The target was the NADH dehydrogenase delta subunit from Pseudomonadota, possibly a single domain of it. The site was a mostly helical surface with an adjoining loop, mixing hydrophobic and acidic side chains.

Target sequence: MMHARVAALAALALVAGCGLPPQGVTQQDIALYDAAAASLGCSMVTEPDYLAAEIQTGLERQQLLDITAYKLSSGGAVRLPDGGVKLTTGACA

The starting binder was a 63-residue minibinder: SKEEIIKQIERALKKMMKVIKRFFRKVRRKKGDGEEVEKAKKKLKELMKKVYPWFVDMIKKLQ

Backbone model:
Amino acid sequence: MMHARVAALAALALVAGCGLPPQGVTQQDIALYDAAAASLGCSMVTEPDYLAAEIQTGLERQQLLDITAYKLSSGGAVRLPDGGVKLTTGACA
Amino acid sequence: SKEEIIKQIERALKKMMKVIKRFFRKVRRKKGDGEEVEKAKKKLKELMKKVYPWFVDMIKKLQ
């Protein structure tokens, strides 16, 4: 019984990470993120990129990371070989 | 609307001031370590290069 509940929680976590918007992040927050990414040249690689996005959106670092993960899982971003991400949504499409 | 653009600029300025204060606090604490001070200056310079065009664009939307 306890093993079945642990497996169910793990399965829900995987499904929840597959295309679902981050908790506590609004569509306006995502639109601000998209605009910031476009302003940065549609990729975010370095610490100054993330700091610039924080400034432009007013969001906290964790919110930016959550949106990035959401976009990677939903096909709105791709990983770059250098460890960064390239955005493919909004003005970056 | 122009009111929303002004709010975005104000929010961005407040966040930028917090980031700059953190950089200056780091520089002050690293006094005597010239390499660490130069690293902090380089990061701040790169950050300003990335945010400046955005501020210009936002100000143009008010005109």

Its first helix lay against target Leu51, Glu54, Ile55 and the loop from Gly58 to Glu60. Its second helix covered target Leu40 and the stretch from Pro48 to Gln56. Every structure and binding outcome described here was computed, not measured. Each variant was built on, and compared with, the best design up to that point, called the current lead.

With K43R and K50R together, predicted affinity decreased. Binder Arg43 rested against target Glu47 and Pro48, where lysine had only grazed the proline. Arg50 kept the lysine's packing and its salt bridge to target Asp49. Both mutations preserved the positive charge, and the contacts did not explain the loss.

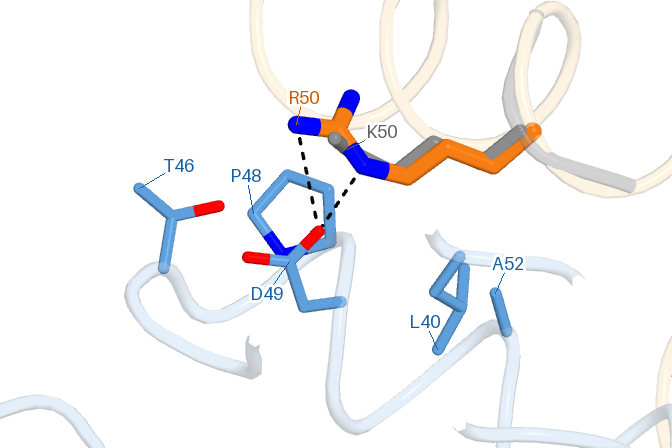
K50R near target Leu40, Pro48 and Asp49, with the old side chain in gray, the new one in orange and target residues in blue. Throughout, dashed lines are the polar contacts of just the one model drawn; the discussion ignores those that don't recur across predictions.

L47A with W54L greatly reduced predicted binding, and the binder could not be placed reliably. Binder Leu47 had covered target Leu51, Ala52 and Ile55, while Trp54 had leaned on target Gln56. Shrinking both probably removed too much buried surface.

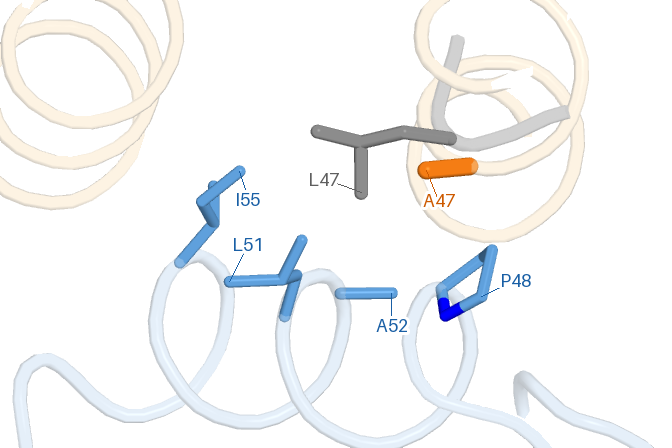
L47A overlaid on the earlier pose, beside target Leu51, Ala52 and Ile55.

K50I alone increased predicted affinity and became the current lead. The binder gave up its salt bridge to target Asp49, kept its packing on Leu40 and Pro48, and added Ala52. These nonpolar neighbors apparently suited a branched hydrocarbon better than a flexible, charged side chain.

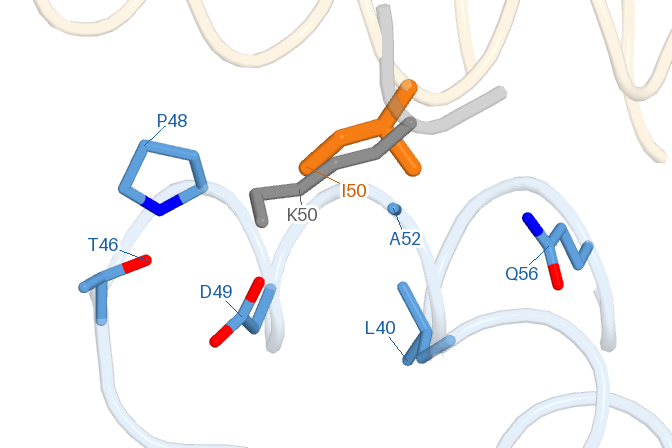
K50I among target Leu40, Pro48, Asp49 and Ala52.

Combining K43Q, E46L, L47F and W54H caused a large drop in predicted affinity and left no dependable model of the complex. The original residues had spanned target Glu47 to Gln56. Binder Leu47 and Trp54 had again been replaced together, which suggested that at least one mattered, although the other mutations could have contributed.

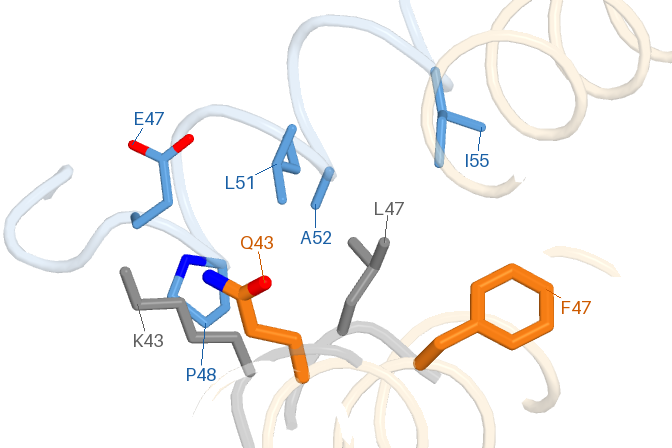
L47F and K43Q superposed on the earlier pose, near target Glu47, Pro48, Leu51 and Ile55.

For M16A, R22Q, E46R and V51A, predicted binding was much reduced. Binder Ala16 still touched target Ile55, and Arg46 still touched Pro48. However, Gln22 lacked the arginine's salt bridge to target Glu54, and Ala51 lost the valine's hold on Ala52 and Ile55. Binder Lys15 also lost its hydrogen bond to the target Leu59 backbone. Thinner packing and fewer polar links may both have played a part.

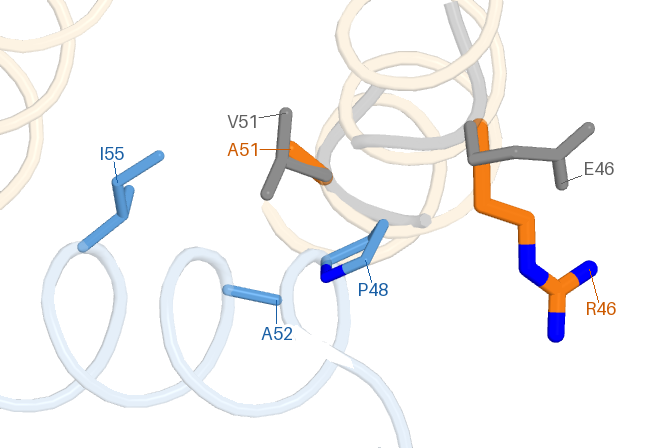
E46R and V51A with target Pro48, Ala52 and Ile55.

F23Y paired with K43E improved predicted binding, and both were carried into the current lead. Binder Tyr23 settled against target Leu51, which phenylalanine had not steadily contacted in the preceding lead. Glu43 touched target Pro48 as well as Glu47, while binder Val19 slipped off target Ile55. Since Glu43 sat beside another acid, packing seemed a likelier explanation than charge attraction, but neither mutation could be credited alone.

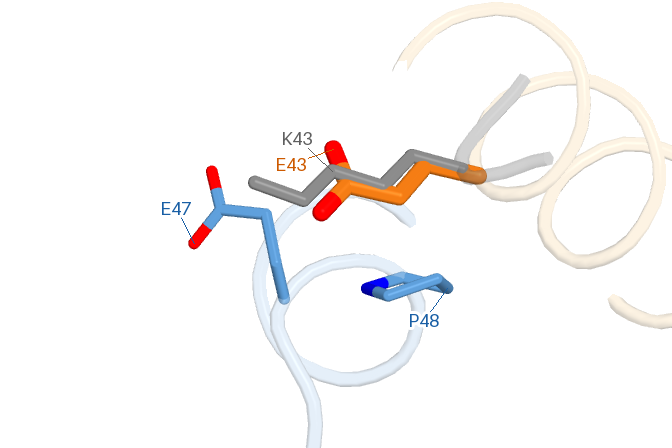
K43E next to target Glu47 and Pro48.

Predicted affinity fell sharply with Q8L, K15M, I50A and F55W. Binder Leu8 touched target Leu32 in place of the glutamine's hydrogen bond to the Gln56 backbone. Uncharged Met15 kept its packing but lost the salt bridges to target Glu54 and Glu60 and the hydrogen bond to Leu59. Ala50 only brushed its neighbors, and Trp55 did not maintain the phenylalanine's contact with target Ile55. Any of these losses could have been costly.

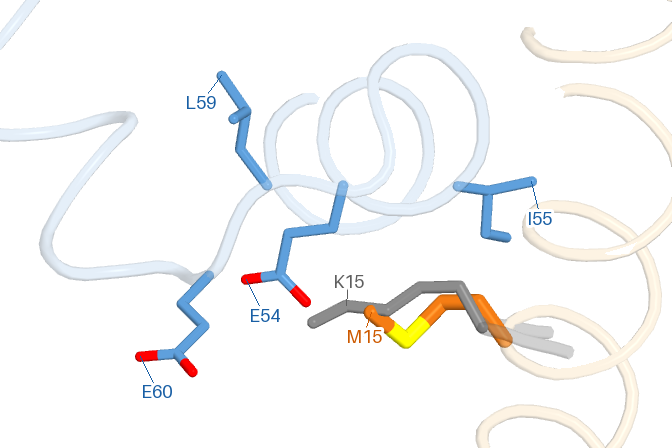
K15M beside target Glu54, Ile55, Leu59 and Glu60.

V51Q with K60A left predicted binding essentially unchanged, and the pair was not kept. Binder Gln51 retained the packing on target Ala52 and Ile55 and hydrogen-bonded to Gln56, as Trp54 now did too. These gains may have been offset elsewhere, as binder Lys15 lost its bond to target Leu59 and Phe55 left Ile55. Binder position 60 had no stable target contact with either side chain.

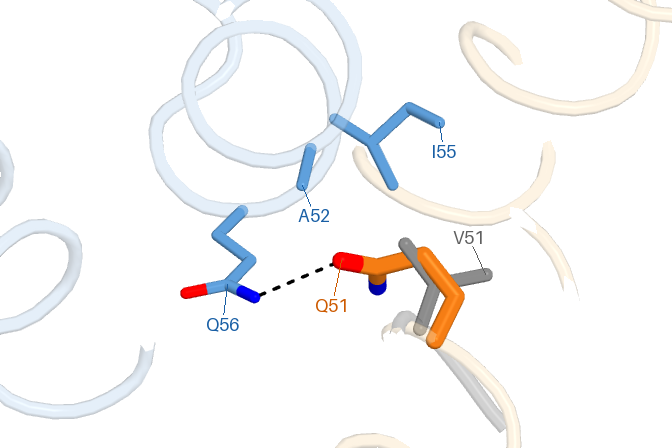
V51Q with target Ala52, Ile55 and Gln56.

The single mutation A12T decreased predicted affinity substantially. Binder Ala12 had fitted against target Ile55, whereas threonine scarcely reached it. New contacts from binder Val19 to target Ile55 and from Arg22 to Glu54 did not compensate. A larger, branched, polar side chain probably disturbed the close approach of the helix here.

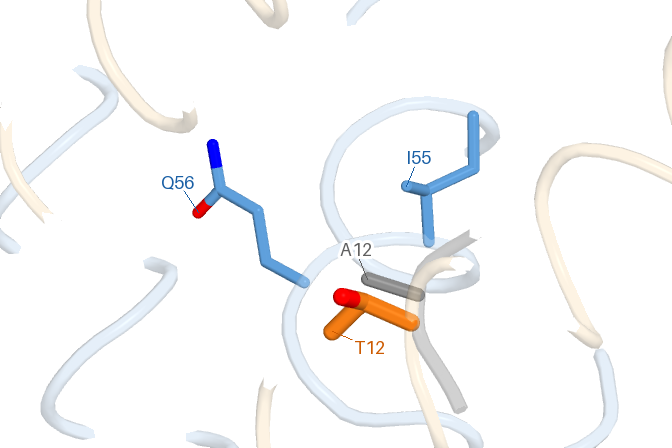
A12T beside target Ile55 and Gln56.

Q8I and I50M together produced a large reduction in predicted binding. Like leucine before it, binder Ile8 contacted target Leu32 and could not hydrogen-bond to the Gln56 backbone. Met50 kept the isoleucine's partners and added target Asp49, while binder Glu43 lost Glu47. The missing hydrogen bond was a plausible cause, as was methionine's greater flexibility.

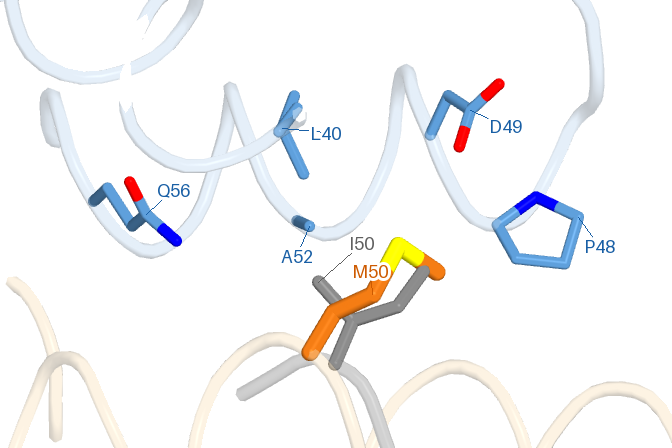
I50M among target Leu40, Pro48, Asp49 and Ala52.

On its own, E43S lowered predicted affinity. Binder Glu43 had lain along target Glu47 and Pro48, but serine only skimmed those residues and Leu51. The shorter side chain seemed to give up useful packing, which a salt bridge gained between binder Arg22 and target Glu54 did not make up for.

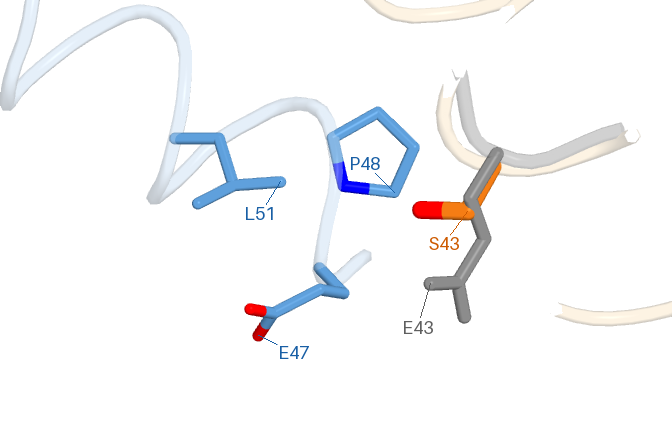
E43S near target Glu47, Pro48 and Leu51.

After E46D, predicted binding stayed about the same, and the current lead was retained. Either acid at binder position 46 rested on target Pro48, so this contact apparently did not need the extra methylene.

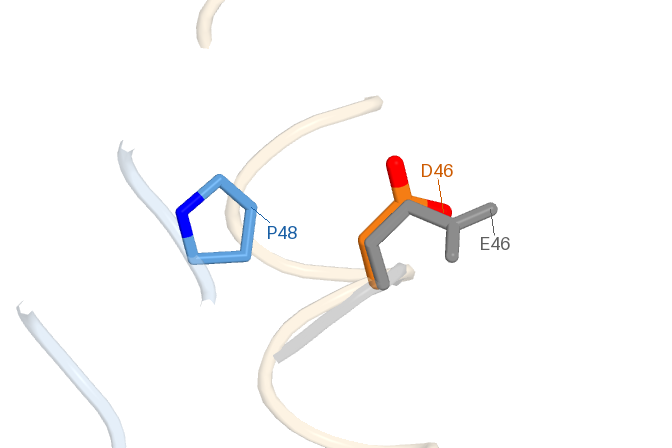
E46D beside target Pro48.

A variant carrying A12L, K15P, M16N and L47Y had far lower predicted affinity, with no trustworthy binding pose. All the replaced binder residues had packed on target Ile55. Leucine may have crowded position 12, asparagine and tyrosine brought polar groups to a hydrophobic patch, and proline removed the charge of Lys15 while probably distorting the helix.

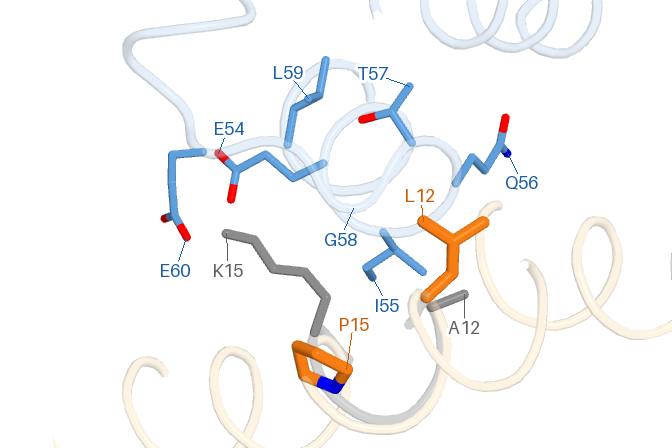
K15P and A12L laid onto the earlier pose, along target Glu54 to Glu60.

Predicted binding was strongly reduced by W54Y alone. Binder Tyr54 still packed on target Gln56 and gained a hydrogen bond to its backbone, but binder Gln8 lost its own bond to that backbone. Tyrosine may have competed with Gln8, and its smaller ring may have covered the surface less well than the indole.

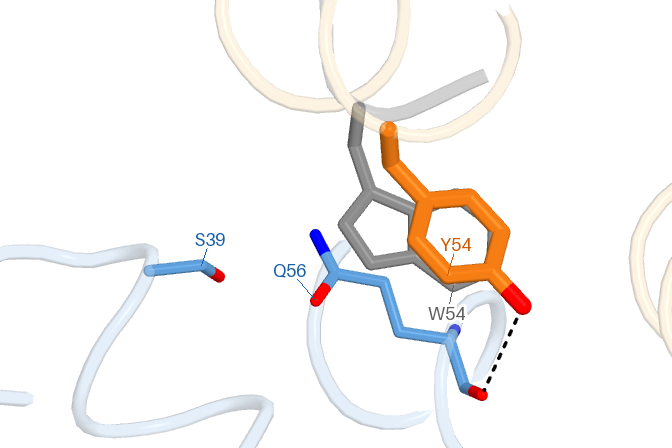
W54Y near target Ser39 and Gln56.

E43F with E46R decreased predicted affinity markedly. Binder Phe43 kept target Glu47 and Pro48 and extended to Leu51, while binder Tyr23 lost its contact with that leucine, perhaps displaced by the new ring. Arg46 remained on target Pro48 without forming a salt bridge, and its share of the loss was unclear.

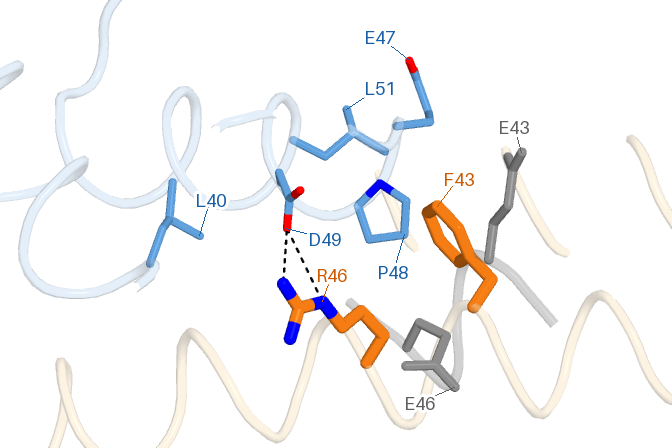
E43F and E46R around target Glu47, Pro48 and Leu51.

With A12K, K15Q, V19L and F55M, predicted binding was greatly reduced and the binder's placement became uncertain. Binder Ala12 and Phe55 had contacted target Ile55, Val19 had contacted Leu51, and Lys15 had paired with Glu54 and Glu60. Bulk at position 12 and loss of charge at position 15 were again likely contributors.

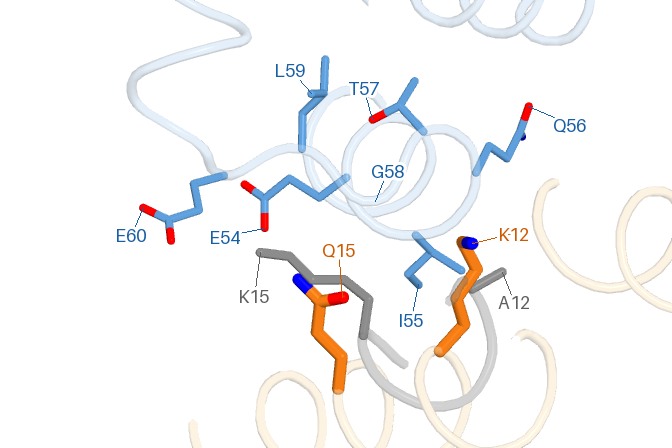
K15Q and A12K overlaid on the earlier pose, along target Glu54 to Glu60.

The combination of V19T, K21E, V51Q and D57N increased predicted affinity and became the current lead. Binder Thr19 packed on target Leu51 as the similarly shaped valine had. Gln51 again kept target Ala52 and Ile55 and hydrogen-bonded to Gln56, as did Trp54. This time the Lys15 backbone hydrogen bond and the Phe55 packing survived, which may explain the difference from the earlier V51Q variant. Binder positions 21 and 57 stayed off the target, though indirect effects were possible, and no single mutation could claim the gain.

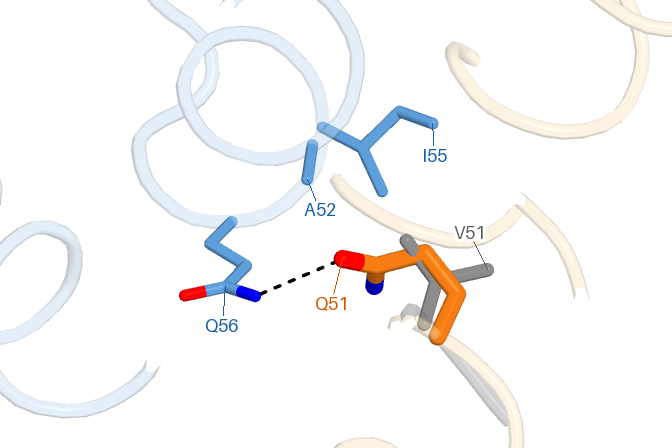
V51Q alongside target Ala52, Ile55 and Gln56.

This was the best design overall, with a confidently modelled interface and much higher predicted affinity than the start. It carried V19T, K21E, F23Y, K43E, K50I, V51Q and D57N.

Final sequence: SKEEIIKQIERALKKMMKTIERYFRKVRRKKGDGEEVEKAKKELKELMKIQYPWFVNMIKKLQ

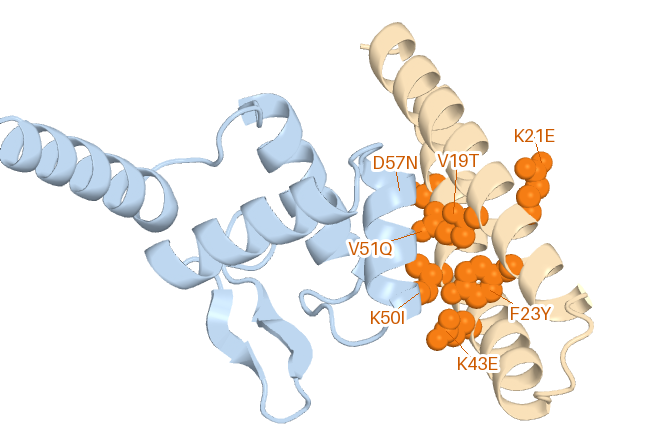
The final complex, with the target in pale blue, the binder in pale orange and side chains that differ from the start as orange spheres.

The predictions favored a binder that surrounded target Ile55 with a small Ala12 and hydrophobic Met16, Leu47 and Phe55. They preferred isoleucine to lysine at binder position 50, facing target Leu40, Pro48 and Ala52, and glutamate to serine at position 43. Either acid served at position 46, and Thr19 and Tyr23 covered target Leu51. On the polar side, the best model had binder Gln8, Gln51 and Trp54 hydrogen-bonding to target Gln56, with positively charged Lys15 engaging Glu60 and the Leu59 backbone.

The predictions argued most directly against enlarging binder Ala12, replacing Trp54 with tyrosine and shortening Glu43 to serine. Replacing Gln8, Lys15 or Leu47 also accompanied large predicted losses each time, though only in combination with other mutations.